The target is a bacterial toxin, with the sequence: MTRWDPEKNKRLKRGRGVSFEELMAAEVLVECEHPVRHNQGMLLVLLNDYVWVIPFVDDGGEMFLKTAFPSRKYTKRLLRGESL

The starting binder is a nanobody, numbered sequentially along its chain: QVQLQESGGGLVQPGGSLRLSCAASGFTVSDYQLSWVRQAPGEGREWVSYITRRLNNIYYARSVKGRFTIARDNVKNTLYLLMDSLKSDDTAVYYCARVGMDADSDEPDYHWGQGTQVTVSS

The predicted pose of the binder on its target:
Amino acid sequence: MTRWDPEKNKRLKRGRGVSFEELMAAEVLVECEHPVRHNQGMLLVLLNDYVWVIPFVDDGGEMFLKTAFPSRKYTKRLLRGESL
Amino acid sequence: QVQLQESGGGLVQPGGSLRLSCAASGFTVSDYQLSWVRQAPGEGREWVSYITRRLNNIYYARSVKGRFTIARDNVKNTLYLLMDSLKSDDTAVYYCARVGMDADSDEPDYHWGQGTQVTVSS
């Protein structure tokens, strides 16, 4: 189960042109968890030919998405066939 | 200590089947995204399949979709790749990988096995 702050989602869509709904419908490339900061992680997803980074926290067994930003670095790695 | 040990590779004729295993120790397979990656001679690594942790999504490269199946056995703490309808183009070393996050850089952090050779020859 995935959740987010609705007001953050509106600002994200207005400011960066994507919503969390669109990102969660996109292809998930990487899902990884922080080894020390408990229940923190990130998703890397492919949307509109760009890799987006989505930091999240675990909140009661659900993923709470904090924000999303495009990454030129991960996009370039993907295009080269490299590990992200 | 995180370790991944692949097995089940071998020599097989086109159209044949193999089952690869990746035995994990030092972590629980259900806690991480796990992947199969292959490398043919003289080529770069190619992502074959992966299964995500929380989203439980399963992905296959177009070249193997419909022929390969990724599966996770939480009791045996093992990842599998069931390969059917093998072709000569599937000849490669197959690696199992665990995807985590590096504590210092907050970038993806991969742990790799040693690999198992799959050879498909007519």
């Amino acid at each position: 189960m995935t959740r987010w702050d609705p007001e953050k989602n509106k600002r994200l869509k207005r400011g960066r042109g994507v919503s969390f709904e669109e990102l969660m419908a996109a292809e998930v490339l990487v899902e990884c968890e922080h080894p020390v900061r408990h229940n923190q992680g990130m998703l890397l997803v492919l949307l509109n030919d760009y890799v987006w980074v989505i930091p999240f926290v675990d909140d009661g067994g659900e993923m709470f998405l904090k924000t999303a930003f495009p990454s030129r670095k991960y996009t370039k790695r993907l295009l080269r066939g490299e590990s992200l | 200590q995180v370790q991944l040990q692949e097995s089940g590779g071998g020599l097989v004729q086109p159209g044949g089947s193999l089952r690869l295993s990746c035995a994990a120790s030092g972590f629980t397979v259900s806690d991480y995204q796990l992947s199969w990656v292959r490398q043919a001679p003289g080529e770069g690594r190619e992502w074959v399949s992966y299964i995500t942790r929380r989203l439980n999504n399963i992905y296959y490269a177009r070249s193997v979709k419909g022929r390969f199946t990724i599966a996770r056995d939480n009791v045996k703490n093992t990842l599998y790749l069931l390969m059917d309808s093998l072709k000569s183009d599937d000849t490669a070393v197959y690696y199992c990988a665990r995807v985590g996050m590096d504590a210092d850089s907050d970038e993806p952090d991969y742990h790799w096995g040693q690999g198992t050779q799959v050879t498909v020859s007519s």

All structures here are predicted, and every binding outcome is computed from them rather than measured.

The predicted consequence of Gly100Trp with Pro108Val, both in the binder's CDR3, is weakened binding. Gly100 only grazes target Cys32 and Glu33, whereas tryptophan rests on Pro35. Pro108 fits against target Val30, Met42, Tyr74 and Leu84, and valine trades Met42 for Leu44. Binder Asp106 also loses its salt bridge to target Arg37. Either mutation may disturb the loop, and the start remains the parent sequence.

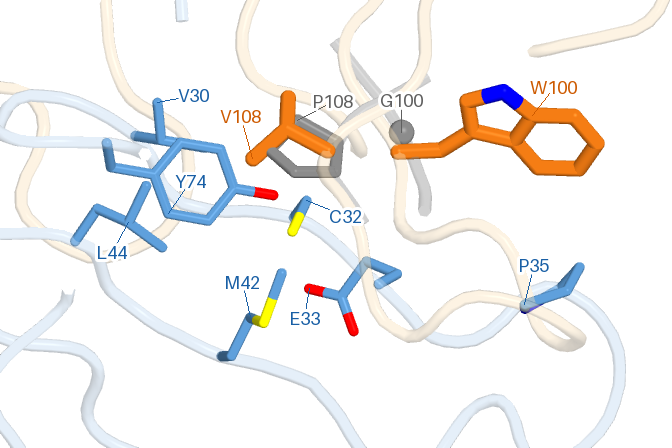
Gly100Trp and Pro108Val near target Val30, Pro35, Met42 and Tyr74, with old side chains gray, new ones orange and target residues blue. Here and below, any dashes link polar atoms that lie close in one sampled model; the description keeps to bonds found in a majority of the models.

For the Tyr50Ser and Met101Val mutant, predicted affinity falls steeply. In the parent sequence, Tyr50 of CDR2 hydrogen-bonds to the backbone of target Val28, while Met101 of CDR3 lies against target Cys32, Glu33, His34, Gly41 and Met42. Shorter side chains probably cannot span these surfaces, although the mutant yields no reliable pose to inspect.

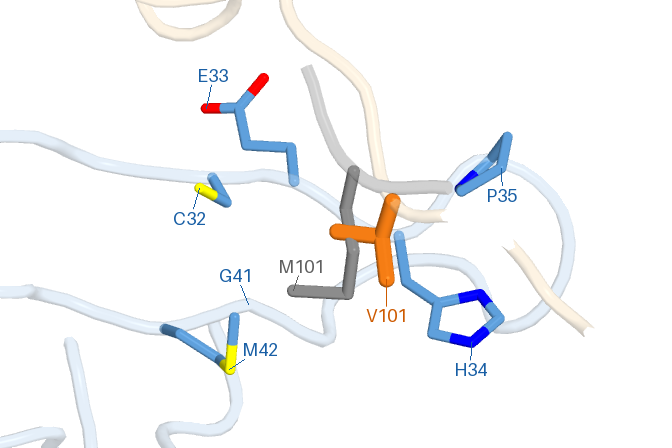
Met101Val beside target Cys32, His34, Gly41 and Met42.

The mutant combining Arg53Tyr in CDR2 with Asp106Tyr in CDR3 is predicted to be a stronger binder than its parent. Salt bridges to target Glu33 and Arg37 disappear. Instead, binder Tyr53 lies against target Glu31 and Glu33, while Tyr106 meets target His34 and hydrogen-bonds to Arg37. Binder Thr52 and Ala103 gain hydrogen bonds to target Glu31 and His34, respectively. Aromatic packing may be worth more here than ion pairs, which must compete with water. Both mutations enter the parent sequence.

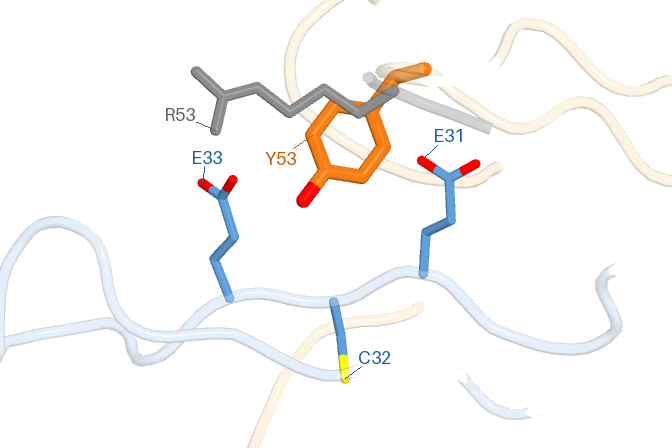
Arg53Tyr beside target Glu31, Cys32 and Glu33.

With Gln33Val in place in CDR1, modelled binding is far weaker than for the parent sequence. The binder's glutamine hydrogen-bonds to the backbone of target Leu29 and Glu31 and touches Val30, all in a strand. Valine has no side-chain amide to make such bonds, which may explain why the mutant cannot be placed with confidence.

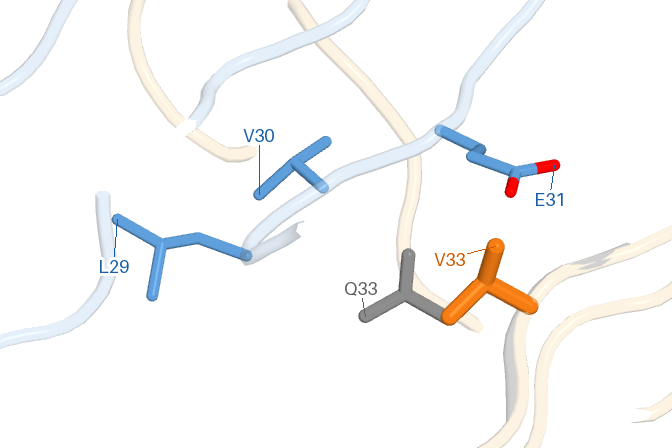
Gln33Val, overlaid on the parent's pose, with target Leu29, Val30 and Glu31.

Against the target, the CDR2 mutant carrying Arg54Gly and Tyr59Val is predicted to perform far worse than the parent sequence. Binder Arg54 forms salt bridges with target Glu33 and Asp58 and leans on Phe56 and Met63, while Tyr59 contacts target Glu27. Arginine's charged tip and long stem seem well matched to this mixed surface. No dependable complex emerges, and the cost cannot be divided between the mutations.

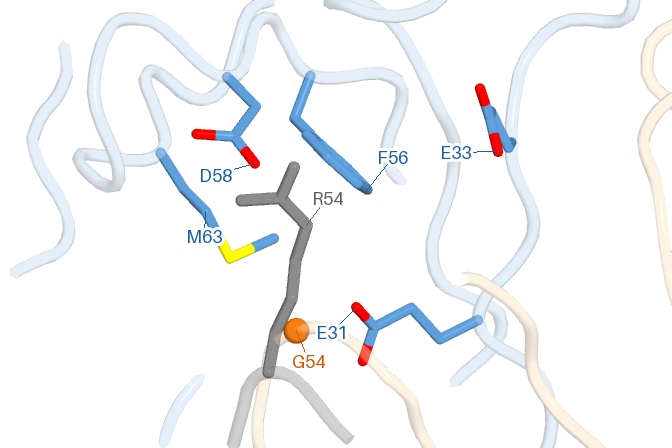
Arg54Gly among target Glu33, Phe56, Asp58 and Met63.

Set against the parent sequence, Gln33Ile gives much poorer computed binding. Isoleucine is closer to glutamine in size than valine is, yet the binder's placement is again uncertain. The two results suggest that hydrocarbon bulk cannot replace hydrogen bonds to the backbone of target Leu29 and Glu31.

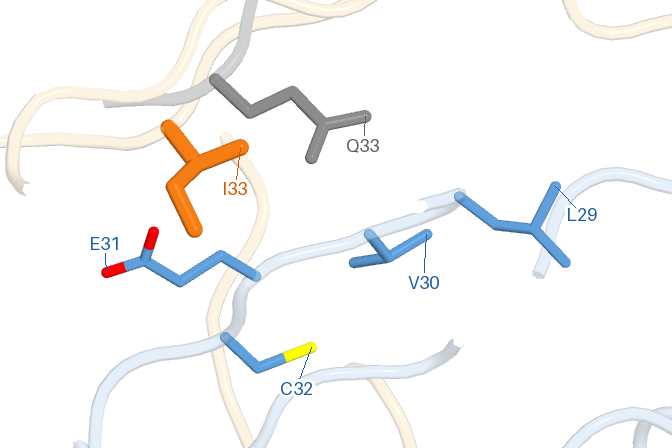
Gln33Ile alongside target Leu29 through Cys32.

Tyr50Phe and Thr52Tyr together result in greatly weakened predicted binding. The first removes the hydroxyl that bonds to the backbone of target Val28. The second puts a large ring where a small threonine hydrogen-bonds to target Glu31. Lost bonds and crowding in CDR2 are both plausible causes, and the mutant offers no trustworthy structure to distinguish them.

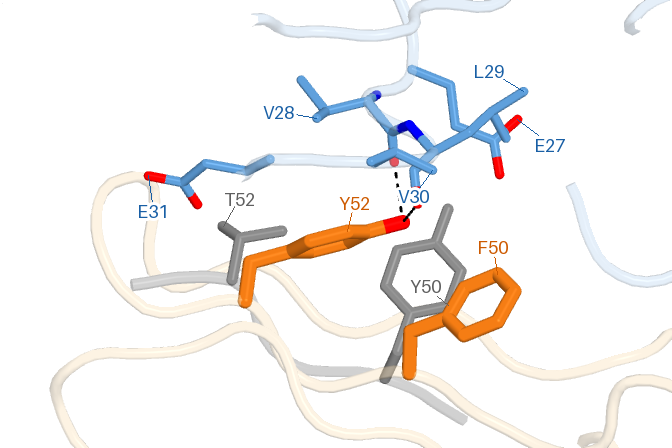
Tyr50Phe and Thr52Tyr alongside target Glu27 through Glu31.

For the Tyr53Asp mutant, expected affinity drops sharply relative to the parent sequence. A ring that covers target Glu31 and Glu33 gives way to a short carboxylate. The bound arrangement is unresolved, but lost packing and repulsion between like charges are reasonable explanations.

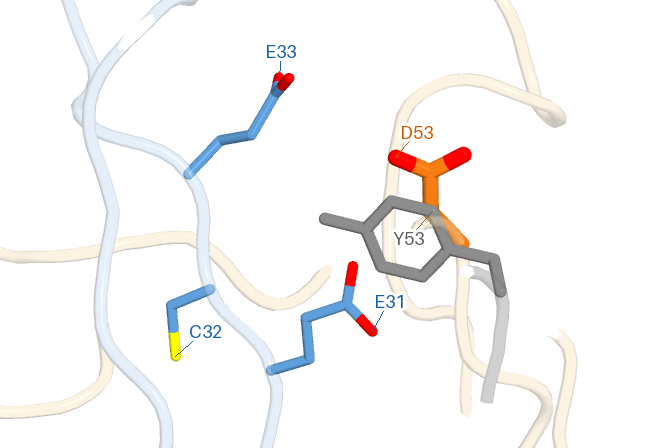
Tyr53Asp with target Glu31, Cys32 and Glu33.

Built from the same parent, the Arg54Asn and Gly100Leu mutant is predicted to be by far the weaker binder. Neutral asparagine cannot reproduce the salt bridges to target Glu33 and Asp58, and leucine adds bulk where glycine just brushes target Cys32. Either could account for the absence of a convincing pose.

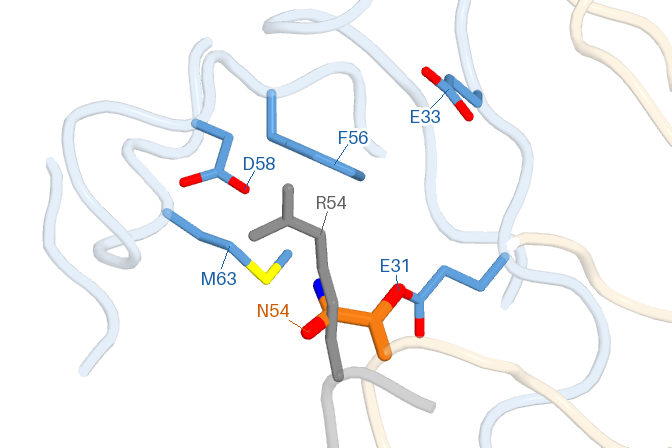
Arg54Asn near target Glu31, Glu33, Phe56 and Asp58.

With Tyr53Trp and Ala103Pro in place, computed binding is weaker than for the parent sequence. Tryptophan keeps contact with target Glu31 and Glu33 and adds Cys32, while proline preserves alanine's contacts with target His34 and Pro35. The losses lie elsewhere, including the salt bridges from binder Arg54 to target Glu33 and from binder Glu107 to target Arg77. A good local fit may thus come at the expense of other contacts.

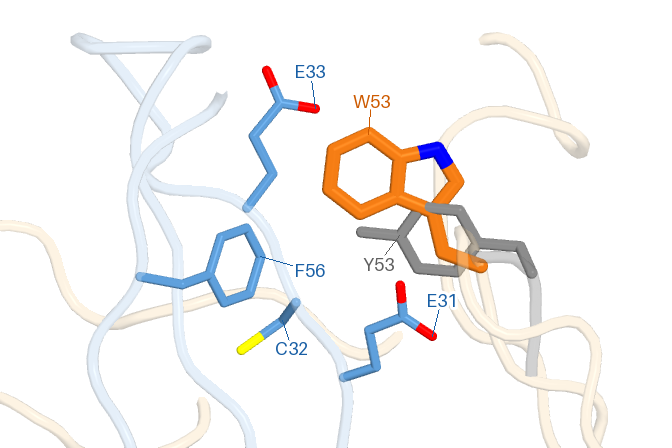
Tyr53Trp with target Glu31, Cys32, Glu33 and Phe56.

The Pro108Tyr mutant performs far worse than the parent sequence in the predictions. Tyrosine gains a hydrogen bond to the backbone of target Leu84 but, like valine, exchanges Met42 for Leu44. Neighbouring binder Glu107 loses its salt bridge to target Arg77. Proline's compact, rigid ring probably both fits this hydrophobic patch and holds CDR3 in shape.

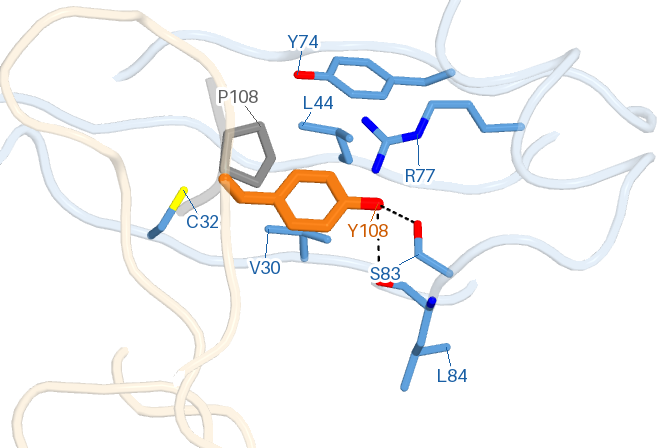
Pro108Tyr among target Val30, Leu44, Tyr74, Arg77 and Leu84.

Compared with the parent sequence, Tyr106His is about equivalent in predicted binding. Histidine still rests against target His34 but makes no hydrogen bond to Arg37, suggesting that the ring contact matters more than that bond. The parent keeps Tyr106.

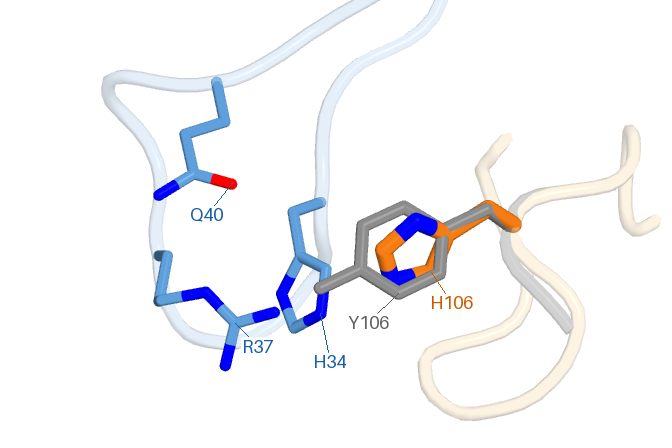
Tyr106His near target His34, Arg37 and Gln40.

The computed consequence of Tyr53Arg with Ser105Thr is weakened binding. Arginine recovers its salt bridge to target Glu33 but no longer packs against Glu31, and binder Thr52 loses its hydrogen bond to Glu31. Neither residue at CDR3 position 105 touches the target consistently, so position 53 is the likelier cause, although an indirect effect of threonine remains possible.

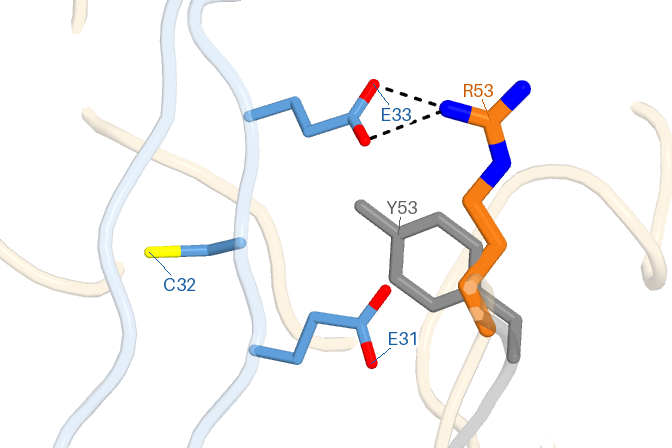
Tyr53Arg beside target Glu31, Cys32 and Glu33.

For the Asn57Arg mutant, predicted affinity rises greatly. This CDR2 asparagine merely touches target Val28. Arginine keeps that contact and also hydrogen-bonds to the backbone of target Met24, in a helix, and Ala26, in the adjoining loop. Its length and hydrogen-bond donors presumably let it serve carbonyls beyond asparagine's reach. Binder Arg54 also gains packing against target Glu33, and Arg57 joins the parent sequence.

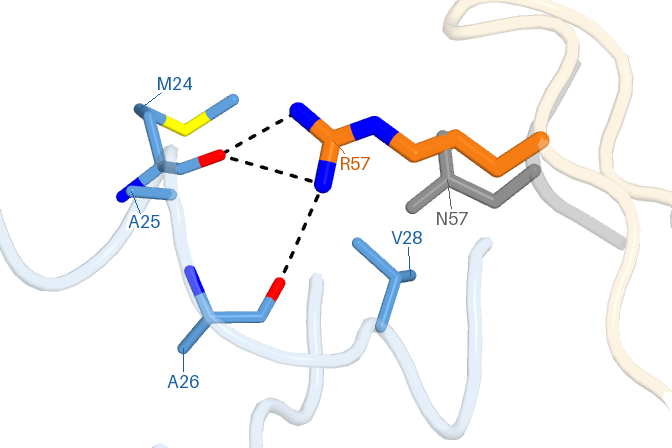
Asn57Arg with target Met24, Ala25, Ala26 and Val28.

The Arg57Tyr and Met101Leu mutant, built from this new parent, is modelled as the weaker binder. Tyrosine lies against target Glu27 and Val28 but forfeits the backbone bonds to Met24 and Ala26, and binder Tyr50 and Tyr59 lose their contacts with target Glu27. Leucine retains methionine's packing except at target Gly41. The changes around position 57 look more costly, though neither mutation is tested alone.

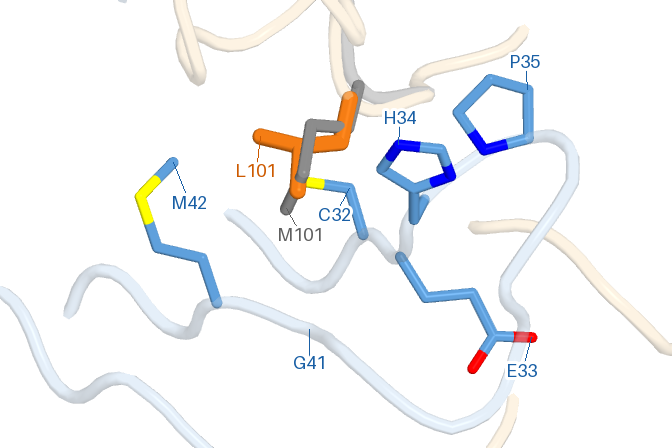
Met101Leu near target Cys32, His34, Gly41 and Met42.

With Tyr53Gly and Tyr106Phe in place, binding is expected to be weaker than for the parent sequence. Glycine keeps a backbone hydrogen bond to target Glu31 but loses tyrosine's packing and its bond to Glu33, and binder Arg54 stops packing against both glutamates. Phenylalanine still meets target His34, which points to the missing ring at position 53 as the probable cause.

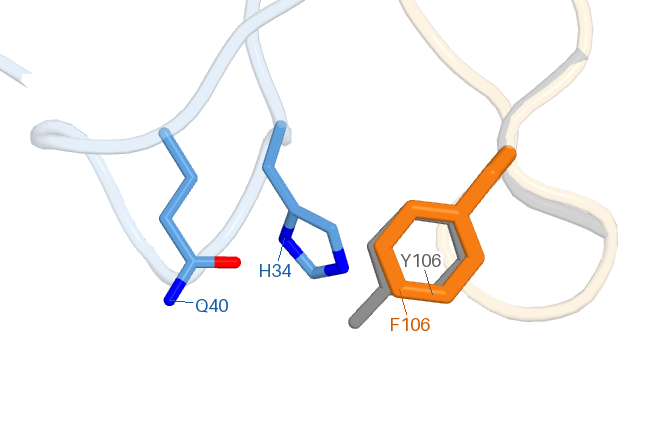
Tyr106Phe beside target His34 and Gln40.

The best design overall carries Arg53Tyr, Asn57Arg and Asp106Tyr. It is predicted to bind far better than the start, through a confidently modelled interface, and its sequence is: QVQLQESGGGLVQPGGSLRLSCAASGFTVSDYQLSWVRQAPGEGREWVSYITYRLNRIYYARSVKGRFTIARDNVKNTLYLLMDSLKSDDTAVYYCARVGMDADSYEPDYHWGQGTQVTVSS

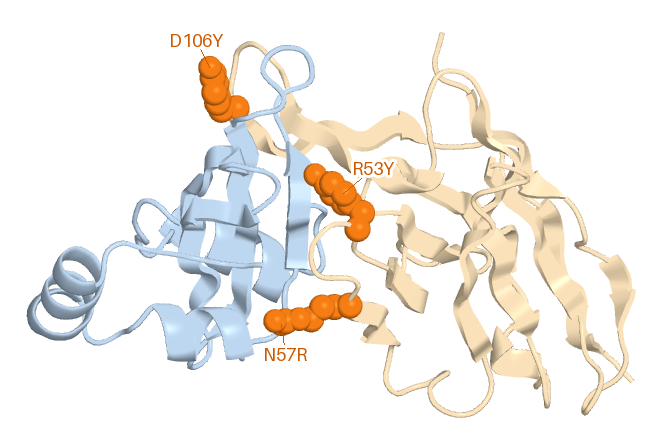
The final complex, with the target pale blue, the binder pale orange and the side chains that differ from the start as orange spheres.

The predictions favor a binder that satisfies the target's backbone between Met24 and Glu31. Binder Gln33 supplies an amide and Arg57 a long hydrogen-bond donor, and single mutations support both. Paired mutations suggest also keeping tyrosines at binder positions 50 and 59 and a small polar residue at 52. The target's acidic patch appears best served by Tyr53 for packing and Arg54 for salt bridges.

In CDR3, the favored binder has glycine at 100, a long hydrophobic side chain at 101, a ring at 106 against target His34, and proline at 108, with Glu107 pairing with target Lys73 and Arg77. The clearest things to avoid are branched hydrocarbon side chains at binder position 33, negative charge at 53 and a bulky aromatic ring at 108.